# Designing a Nanobody Against a HIT Domain-Containing Protein

Target, a HIT domain-containing protein from Actinomycetes: MATDPDCLFCSIAAGSMGVEFVYADADVVAFRDIAPKAPVHLLVIPRQHFRDVRELAGDPAAGAALLAGVAAVAEQERLPYFTTVFNTGAESGQSVFHVHAHLLSGSGQIWAHGG

Starting nanobody, numbered sequentially along the chain: EVQLVESGGGLVQPGGSLRLSCAASGYTSSIAVTGWYRQAPGKGREFVAAIWEGDKTNYADSVKGRFTISRDNSKNTVYLQMNSLRAEDTAVYYCAAWLRENKSRAYWGQGTQVTVSS

Backbone model:
């Protein structure tokens, strides 16, 4: 499983930042965003290092595991509705080049606010 | 570039205290998180404590209640106050930082030795 010790999210997934996981399985972890944009704002990440959605798409099993993780987190957190966002590239707001799904709930229609 | 320099290590008896400092220089953007790590001989590097912008903190279970991480922005310095020190706290302590605009690169200090021995 490829990881990068200089990547903050690899460090989080390894337990090397003391971040409390809301959810964890063999393939993914989930934790609260430090600067939430909604009443519920979770990040779901693979334990393996993929830079973004484009790189993740090259590994279909890892892609499926990430989406299954999102669904599992939503069920565990009892979210009957939620929005999932992936940002790709610095100009779209990605500041950690380790793919992560933003899981957002409680602010209504998120995409209507970002346009 | 960001450079980090640790200081404040030394020899202390069990139950004693030390304060470590992590002084940052050379950076032009804000540090998003600074963490303290330690490595004992023959062991892997382990997480100790972190402080995020906005002053949220995280601690390893082994140090909760004994160690306190803090920051002085006027000095670009993060501190680790270590109280009630035990023999198992003996290690080289390193600080690391990630910047807000690029959290895929960690900056590491060179380390400072802490030895807890009677």
């Amino acid at each position: 499983m490829a990881t990068d010790p200089d990547c903050l999210f690899c460090s989080i997934a390894a337990g090397s930042m003391g971040v409390e996981f809301v959810y964890a399985d063999a393939d993914v972890v989930a934790f609260r965003d430090i600067a939430p944009k909604a009443p519920v704002h979770l990040l779901v990440i693979p334990r393996q290092h993929f830079r973004d959605v484009r790189e993740l798409a090259g590994d279909p099993a890892a892609g499926a595991a990430l989406l299954a993780g999102v669904a599992a987190v939503a069920e565990q957190e009892r979210l009957p509705y939620f929005t999932t966002v992936f940002n790709t590239g610095a100009e779209s707001g990605q500041s950690v080049f380790h793919v992560h799904a933003h899981l957002l709930s409680g602010s209504g229609q998120i995409w209507a606010h970002g346009g | 570039e960001v450079q980090l320099v640790e200081s404040g290590g030394g020899l202390v008896q069990p139950g004693g205290s030390l304060r470590l400092s992590c002084a940052a220089s050379g950076y032009t953007s804000s540090i998003a998180v600074t963490g303290w790590y330690r490595q004992a001989p023959g062991k892997g590097r382990e997480f100790v404590a972190a402080i995020w912008e906005g002053d949220k903190t995280n601690y390893a279970d082994s140090v909760k209640g004994r160690f306190t991480i803090s920051r002085d922005n006027s000095k670009n310095t993060v501190y680790l106050q270590m109280n009630s020190l035990r023999a198992e706290d003996t290690a080289v302590y390193y600080c690391a930082a990630w910047l807000r605009e690029n959290k895929s690169r960690a900056y590491w200090g060179q380390g400072t030795q802490v030895t807890v021995s009677s």

Every structure and effect on binding described here is a computed prediction, not a measurement.

## 1. Asn102Ser/Lys103Asn

When introduced into this binder, Asn102Ser/Lys103Asn is predicted to impair binding severely. In CDR3, the third binding loop, Lys103 lies against target Leu8 and Val96, forms backbone hydrogen bonds with Leu8 and Ser95, and makes a further bond to Ser95. Asn103 loses all of this, probably because it lacks lysine's nonpolar stem. Position 102 stays peripheral.

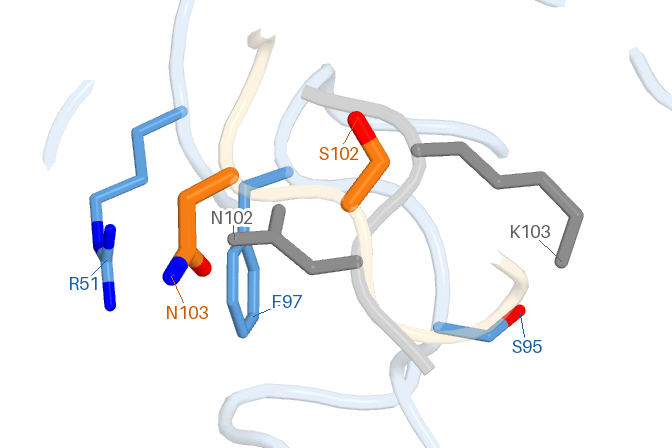
Lys103Asn and Asn102Ser near target Arg51, Ser95 and Phe97, with the old binder laid onto the new pose (old side chains gray, new orange, target blue). Each close-up shows one of several predicted models, with close polar atoms joined by dashes; the text goes by what most predictions agree on, which may be fewer bonds.

## 2. Trp52Leu/Ala106Pro

Prediction places Trp52Leu/Ala106Pro far below the parent sequence, with no reliable binding pose. Trp52 in CDR2 covers target Leu8, Met17 and Ile34, a greasy patch that leucine may be too small to span. Ala106 in CDR3 pairs its backbone with target Asp6, and proline has no amide hydrogen to donate. Either change could be responsible.

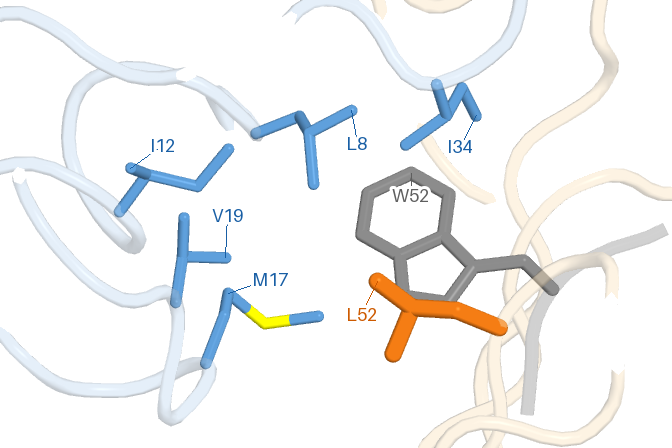
Trp52Leu beside target Leu8, Ile12, Met17, Val19 and Ile34.

## 3. Lys56Arg/Lys103Arg

For Lys56Arg/Lys103Arg, predicted binding is essentially unchanged. Arg103 keeps most of lysine's contacts, including the packing against target Leu8 and Val96, though the backbone bond to Ser95 goes. In CDR2, Arg56 only grazes target Ile34, where lysine rested against it. The shared charge and long stem plausibly make these exchanges tolerable.

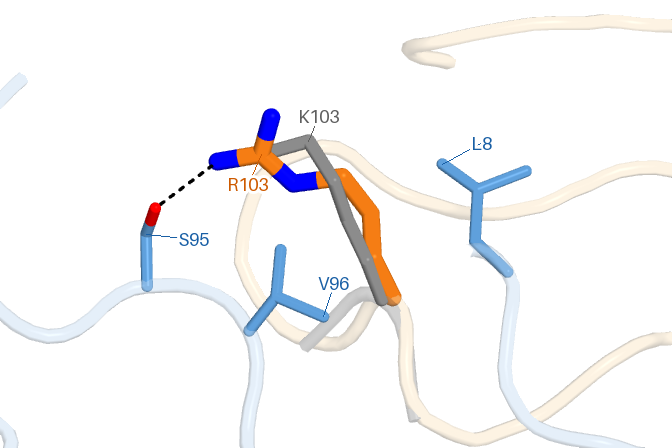
Lys103Arg beside target Leu8, Ser95 and Val96.

## 4. Ala50Arg/Asn58Ile

If Ala50Arg/Asn58Ile is introduced, binding is expected to weaken sharply, and no convincing pose emerges. In the parent's CDR2, Ala50 just reaches target Met17 and Asn58 sits against Gly18. A bulky arginine may crowd this area, while isoleucine offers no polar group to the glycine's exposed backbone.

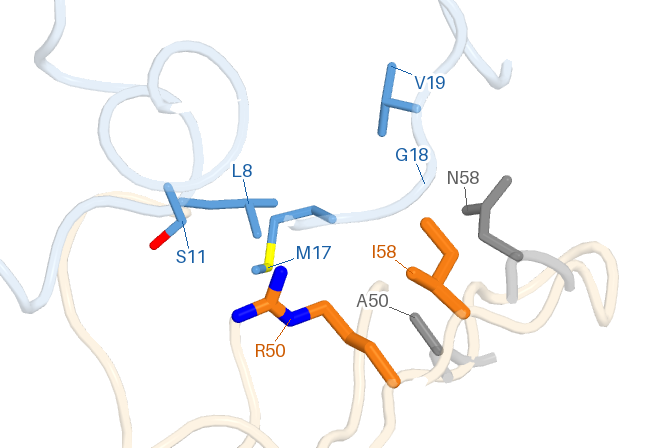
Asn58Ile and Ala50Arg near target Leu8, Ser11, Met17, Gly18 and Val19.

## 5. Arg105Leu/Ala106Tyr

In this binder, Arg105Leu/Ala106Tyr greatly impairs predicted binding and leaves the pose uncertain. Binder Arg105 only brushes target Asp6, whereas Ala106 fits closely against it. A tyrosine ring may not fit there, and losing a positive charge beside the aspartate could also matter.

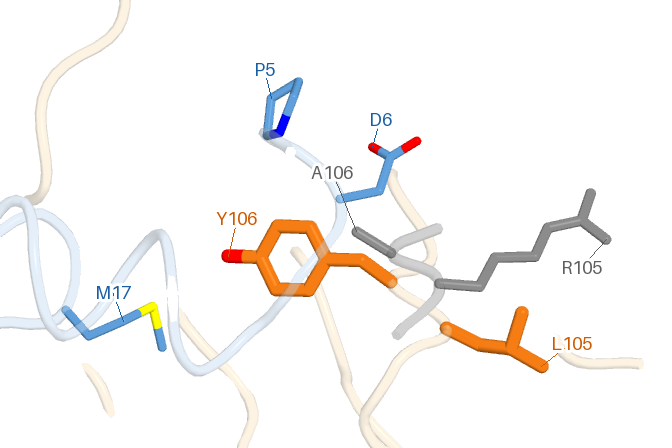
Ala106Tyr and Arg105Leu near target Pro5, Asp6 and Met17.

## 6. Glu101Ile/Lys103Leu

Glu101Ile/Lys103Leu is computed to be about level with the parent sequence. Leu103 gives up the bonds to target Ser95 but keeps the backbone bond to Leu8 and the packing against Leu8 and Val96. This suggests that nonpolar contact matters more here than charge. Binder position 101 goes from skimming Ser95 to having no lasting contact.

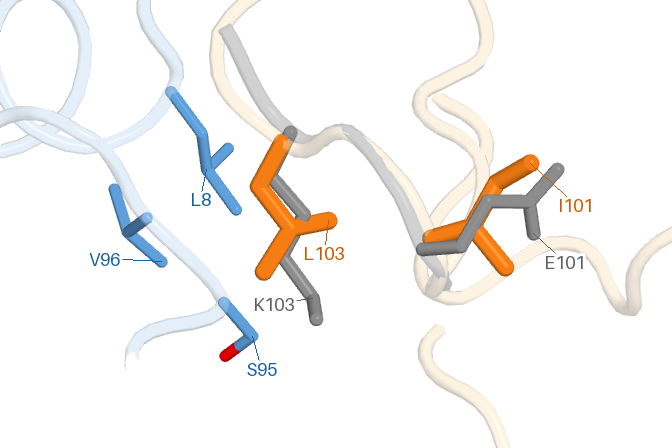
Lys103Leu and Glu101Ile near target Leu8, Ser95 and Val96.

## 7. Trp52Phe/Asn58Leu

With Trp52Phe/Asn58Leu, predicted binding falls steeply and no dependable pose remains. Phenylalanine keeps an aromatic ring but offers less surface than tryptophan to target Leu8, Met17 and Ile34. Leucine again removes the binder's polar amide beside target Gly18. The two effects cannot be separated.

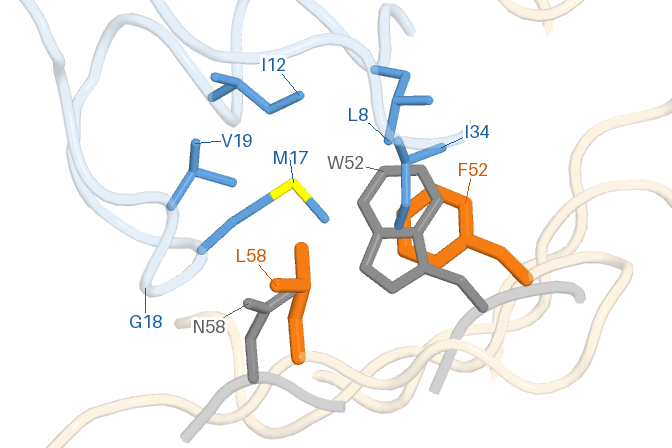
Trp52Phe and Asn58Leu near target Leu8, Ile12, Met17, Gly18, Val19 and Ile34.

## 8. Trp52Tyr/Ser104Glu

If the binder carries Trp52Tyr/Ser104Glu, binding is expected to be much weaker, again without a trustworthy pose. Tyrosine brings a smaller ring and a hydroxyl to the greasy patch. In CDR3, Ser104 nestles against target Phe97 and hydrogen-bonds to its backbone, a role that a longer, charged glutamate probably cannot fill.

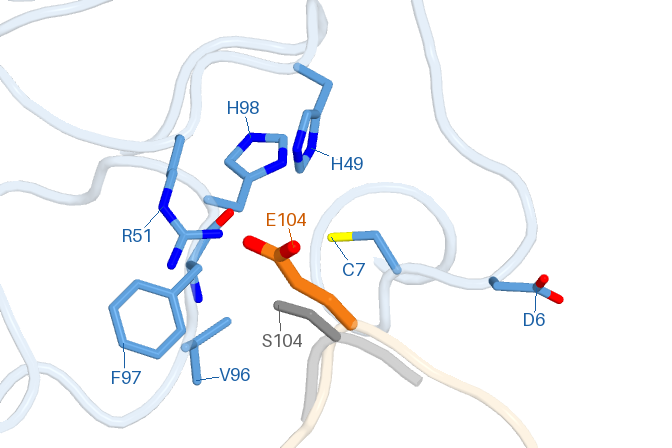
Ser104Glu among target Asp6, Cys7, His49, Arg51, Val96, Phe97 and His98.

## 9. Ala50Gly/Lys56Leu

Introducing Ala50Gly/Lys56Leu strongly impairs predicted binding. Leu56 rests against target Ile34 just as lysine does. Gly50 loses alanine's faint contact with target Met17, and binder Trp52 also leaves Met17. These modest changes do not fully explain the drop, though glycine may loosen CDR2.

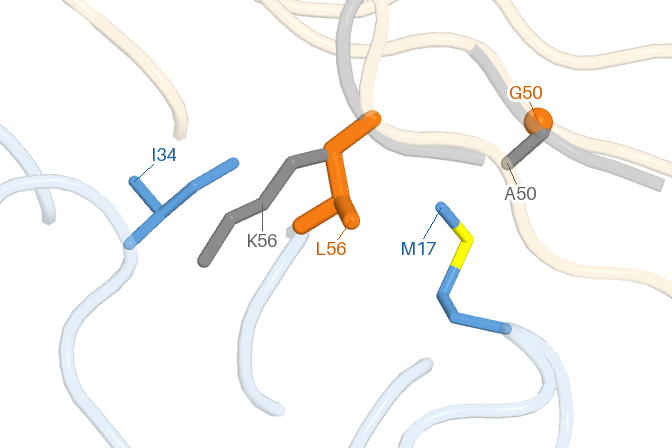
Lys56Leu and Ala50Gly near target Met17 and Ile34.

## 10. Glu101Arg/Ser104Thr

Prediction places Glu101Arg/Ser104Thr above the parent sequence. Thr104 preserves serine's packing and hydrogen bond with target Phe97 and adds contact with Cys7, presumably through its extra methyl group. Binder Asn102 now settles against Phe97, while Arg101 only skims target Ser95 and Phe97. Both replacements are carried forward into the new parent sequence.

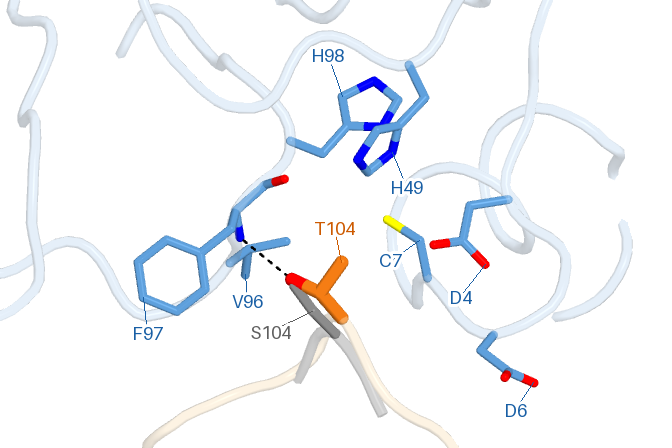
Ser104Thr among target Asp4, Asp6, Cys7, His49, Val96, Phe97 and His98.

## 11. Trp98Tyr/Lys103Thr

For Trp98Tyr/Lys103Thr, predicted binding drops sharply and the pose becomes unreliable. Trp98 in CDR3 hydrogen-bonds to the backbone of target Asp6 and lies against Leu8 and Met17. Tyrosine may not manage both jobs, and threonine is probably too short to replace lysine's stem against target Leu8 and Val96.

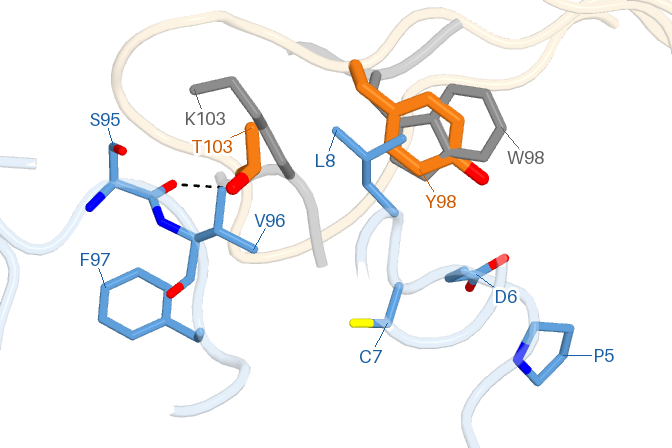
Trp98Tyr and Lys103Thr near target Pro5, Asp6, Cys7, Leu8, Ser95, Val96 and Phe97.

## 12. Arg100Lys/Ala106Gln

If Arg100Lys/Ala106Gln is introduced, binding is expected to weaken greatly, with no credible pose. Binder Arg100 has only a glancing contact with target Ser95, and lysine keeps its charge. Glutamine is the likelier cause, since it adds bulk where Ala106 holds its backbone against target Asp6.

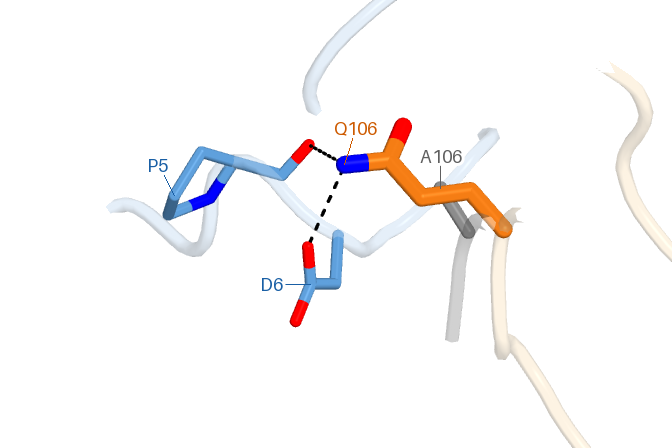
Ala106Gln beside target Pro5 and Asp6.

## 13. Arg100Lys/Arg101Glu

In this binder, Arg100Lys/Arg101Glu has little effect on predicted binding. Both positions remain at the fringe, near target Ser95. Tolerance of Lys100 strengthens the case against Gln106 in variant 12. Restoring Glu101 at little apparent cost also suggests that Thr104 supplies the gain in variant 10.

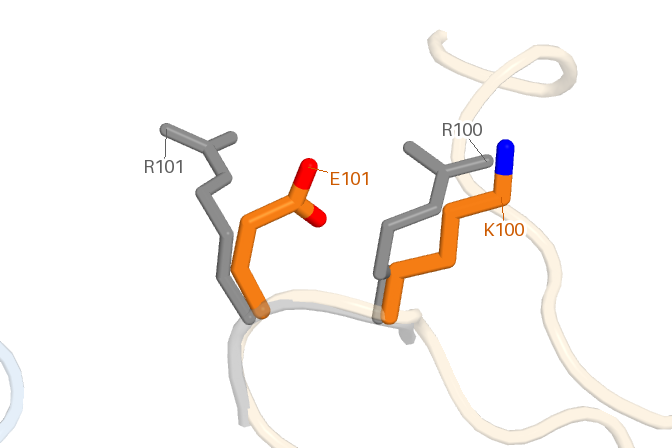
Arg101Glu and Arg100Lys, with no target residue close enough to be drawn.

## 14. Arg100Gln/Ala106Ser

Arg100Gln/Ala106Ser is computed to bind better than the parent sequence. Ser106 keeps alanine's packing and backbone bond with target Asp6 and adds another hydrogen bond to it, suggesting that a small hydroxyl suits this spot. Gln100 remains marginal near target Ser95, and binder Val33 gains contact with target Met17. Neither replacement is tested alone, and both join the parent sequence.

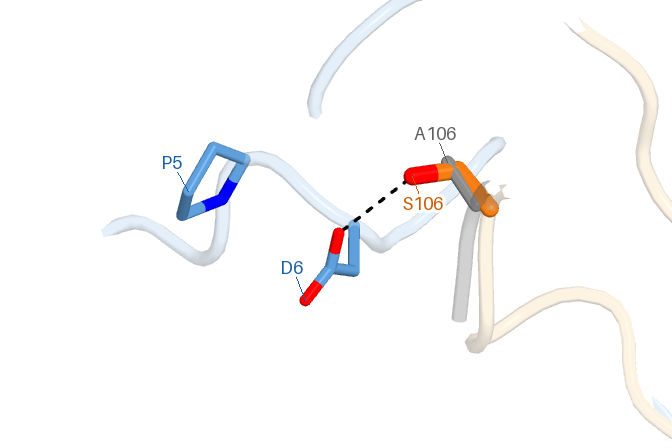
Ala106Ser beside target Pro5 and Asp6.

## 15. Asn102Tyr/Lys103Asp

With Asn102Tyr/Lys103Asp, predicted binding declines steeply. Tyr102 maintains contact with target Phe97, but Asp103 loses all of lysine's interactions, probably because a short, charged side chain suits target Leu8 and Val96 poorly. Binder Thr104 also loses its contact with target Cys7 and its bond to Phe97. New contacts from binder Trp52 and Arg101 evidently do not compensate.

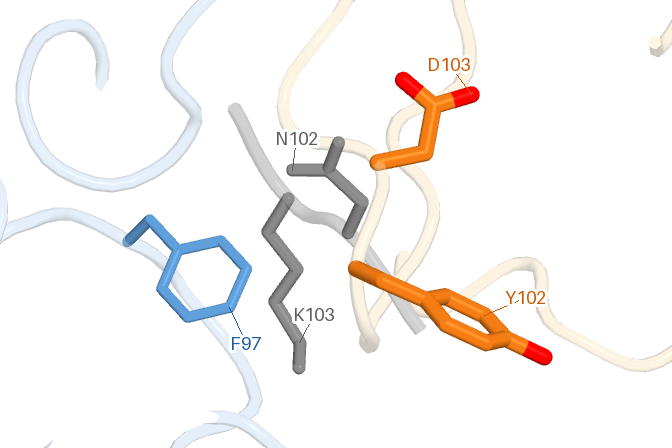
Lys103Asp and Asn102Tyr near target Phe97, with the old binder laid onto the new pose.

## 16. Lys103Leu/Ser106Ala

If Lys103Leu/Ser106Ala is introduced, binding is expected to weaken. Leu103 again keeps its packing but drops the bonds to target Ser95, while Ala106 loses the extra bond to target Asp6. Binder Asn102 and Thr104 also loosen their hold on target Phe97. Since variant 6 tolerates Leu103, the result supports a role for Ser106 without proving it.

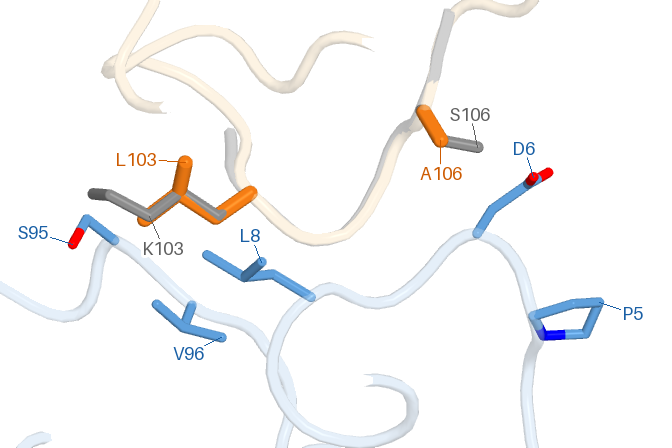
Lys103Leu and Ser106Ala near target Pro5, Asp6, Leu8, Ser95 and Val96.

## The final design

Variant 14 is the best overall. It carries Arg100Gln/Glu101Arg/Ser104Thr/Ala106Ser, all in CDR3, and is predicted to bind far better than the starting nanobody, with a confidently modelled interface.

Final sequence: EVQLVESGGGLVQPGGSLRLSCAASGYTSSIAVTGWYRQAPGKGREFVAAIWEGDKTNYADSVKGRFTISRDNSKNTVYLQMNSLRAEDTAVYYCAAWLQRNKTRSYWGQGTQVTVSS

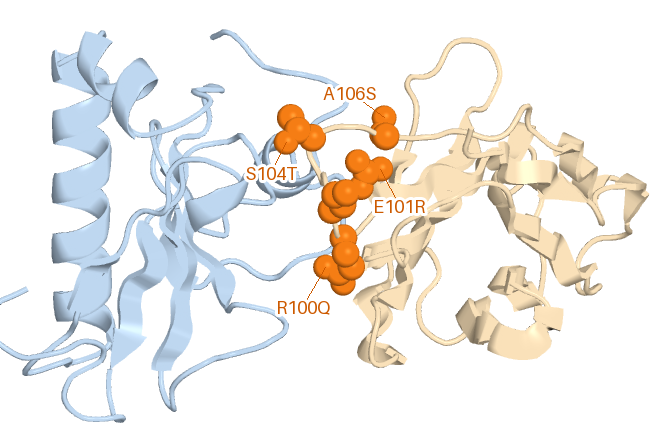
The whole final complex, with the target pale blue, the binder pale orange and side chains that differ from the start as orange spheres.

## What this target wants from a binder

The predictions favor broad nonpolar cover over target Leu8, Met17 and Ile34, supplied by binder Trp52 and Trp98 with help from Val33 and Lys56. Binder framework residues Tyr37 and Phe47, together with Asn58, hold the target's Ser16 to Gly18 stretch. Every variant that replaces either tryptophan, Ala50 or Asn58 fares much worse, although each also carries a second change.

In CDR3, the predictions favor a substantial nonpolar stretch at position 103 against target Leu8 and Val96. Lysine provides it and also bonds to Ser95; arginine and leucine appear tolerable, while asparagine, aspartate and threonine look best avoided. Small hydroxyl side chains are favored at positions 104 and 106: threonine against target Cys7 and Phe97, and serine against target Asp6. Positions 100 and 101 seem permissive, but the predictions argue against glutamate at 104 and against proline or bulky side chains at 106.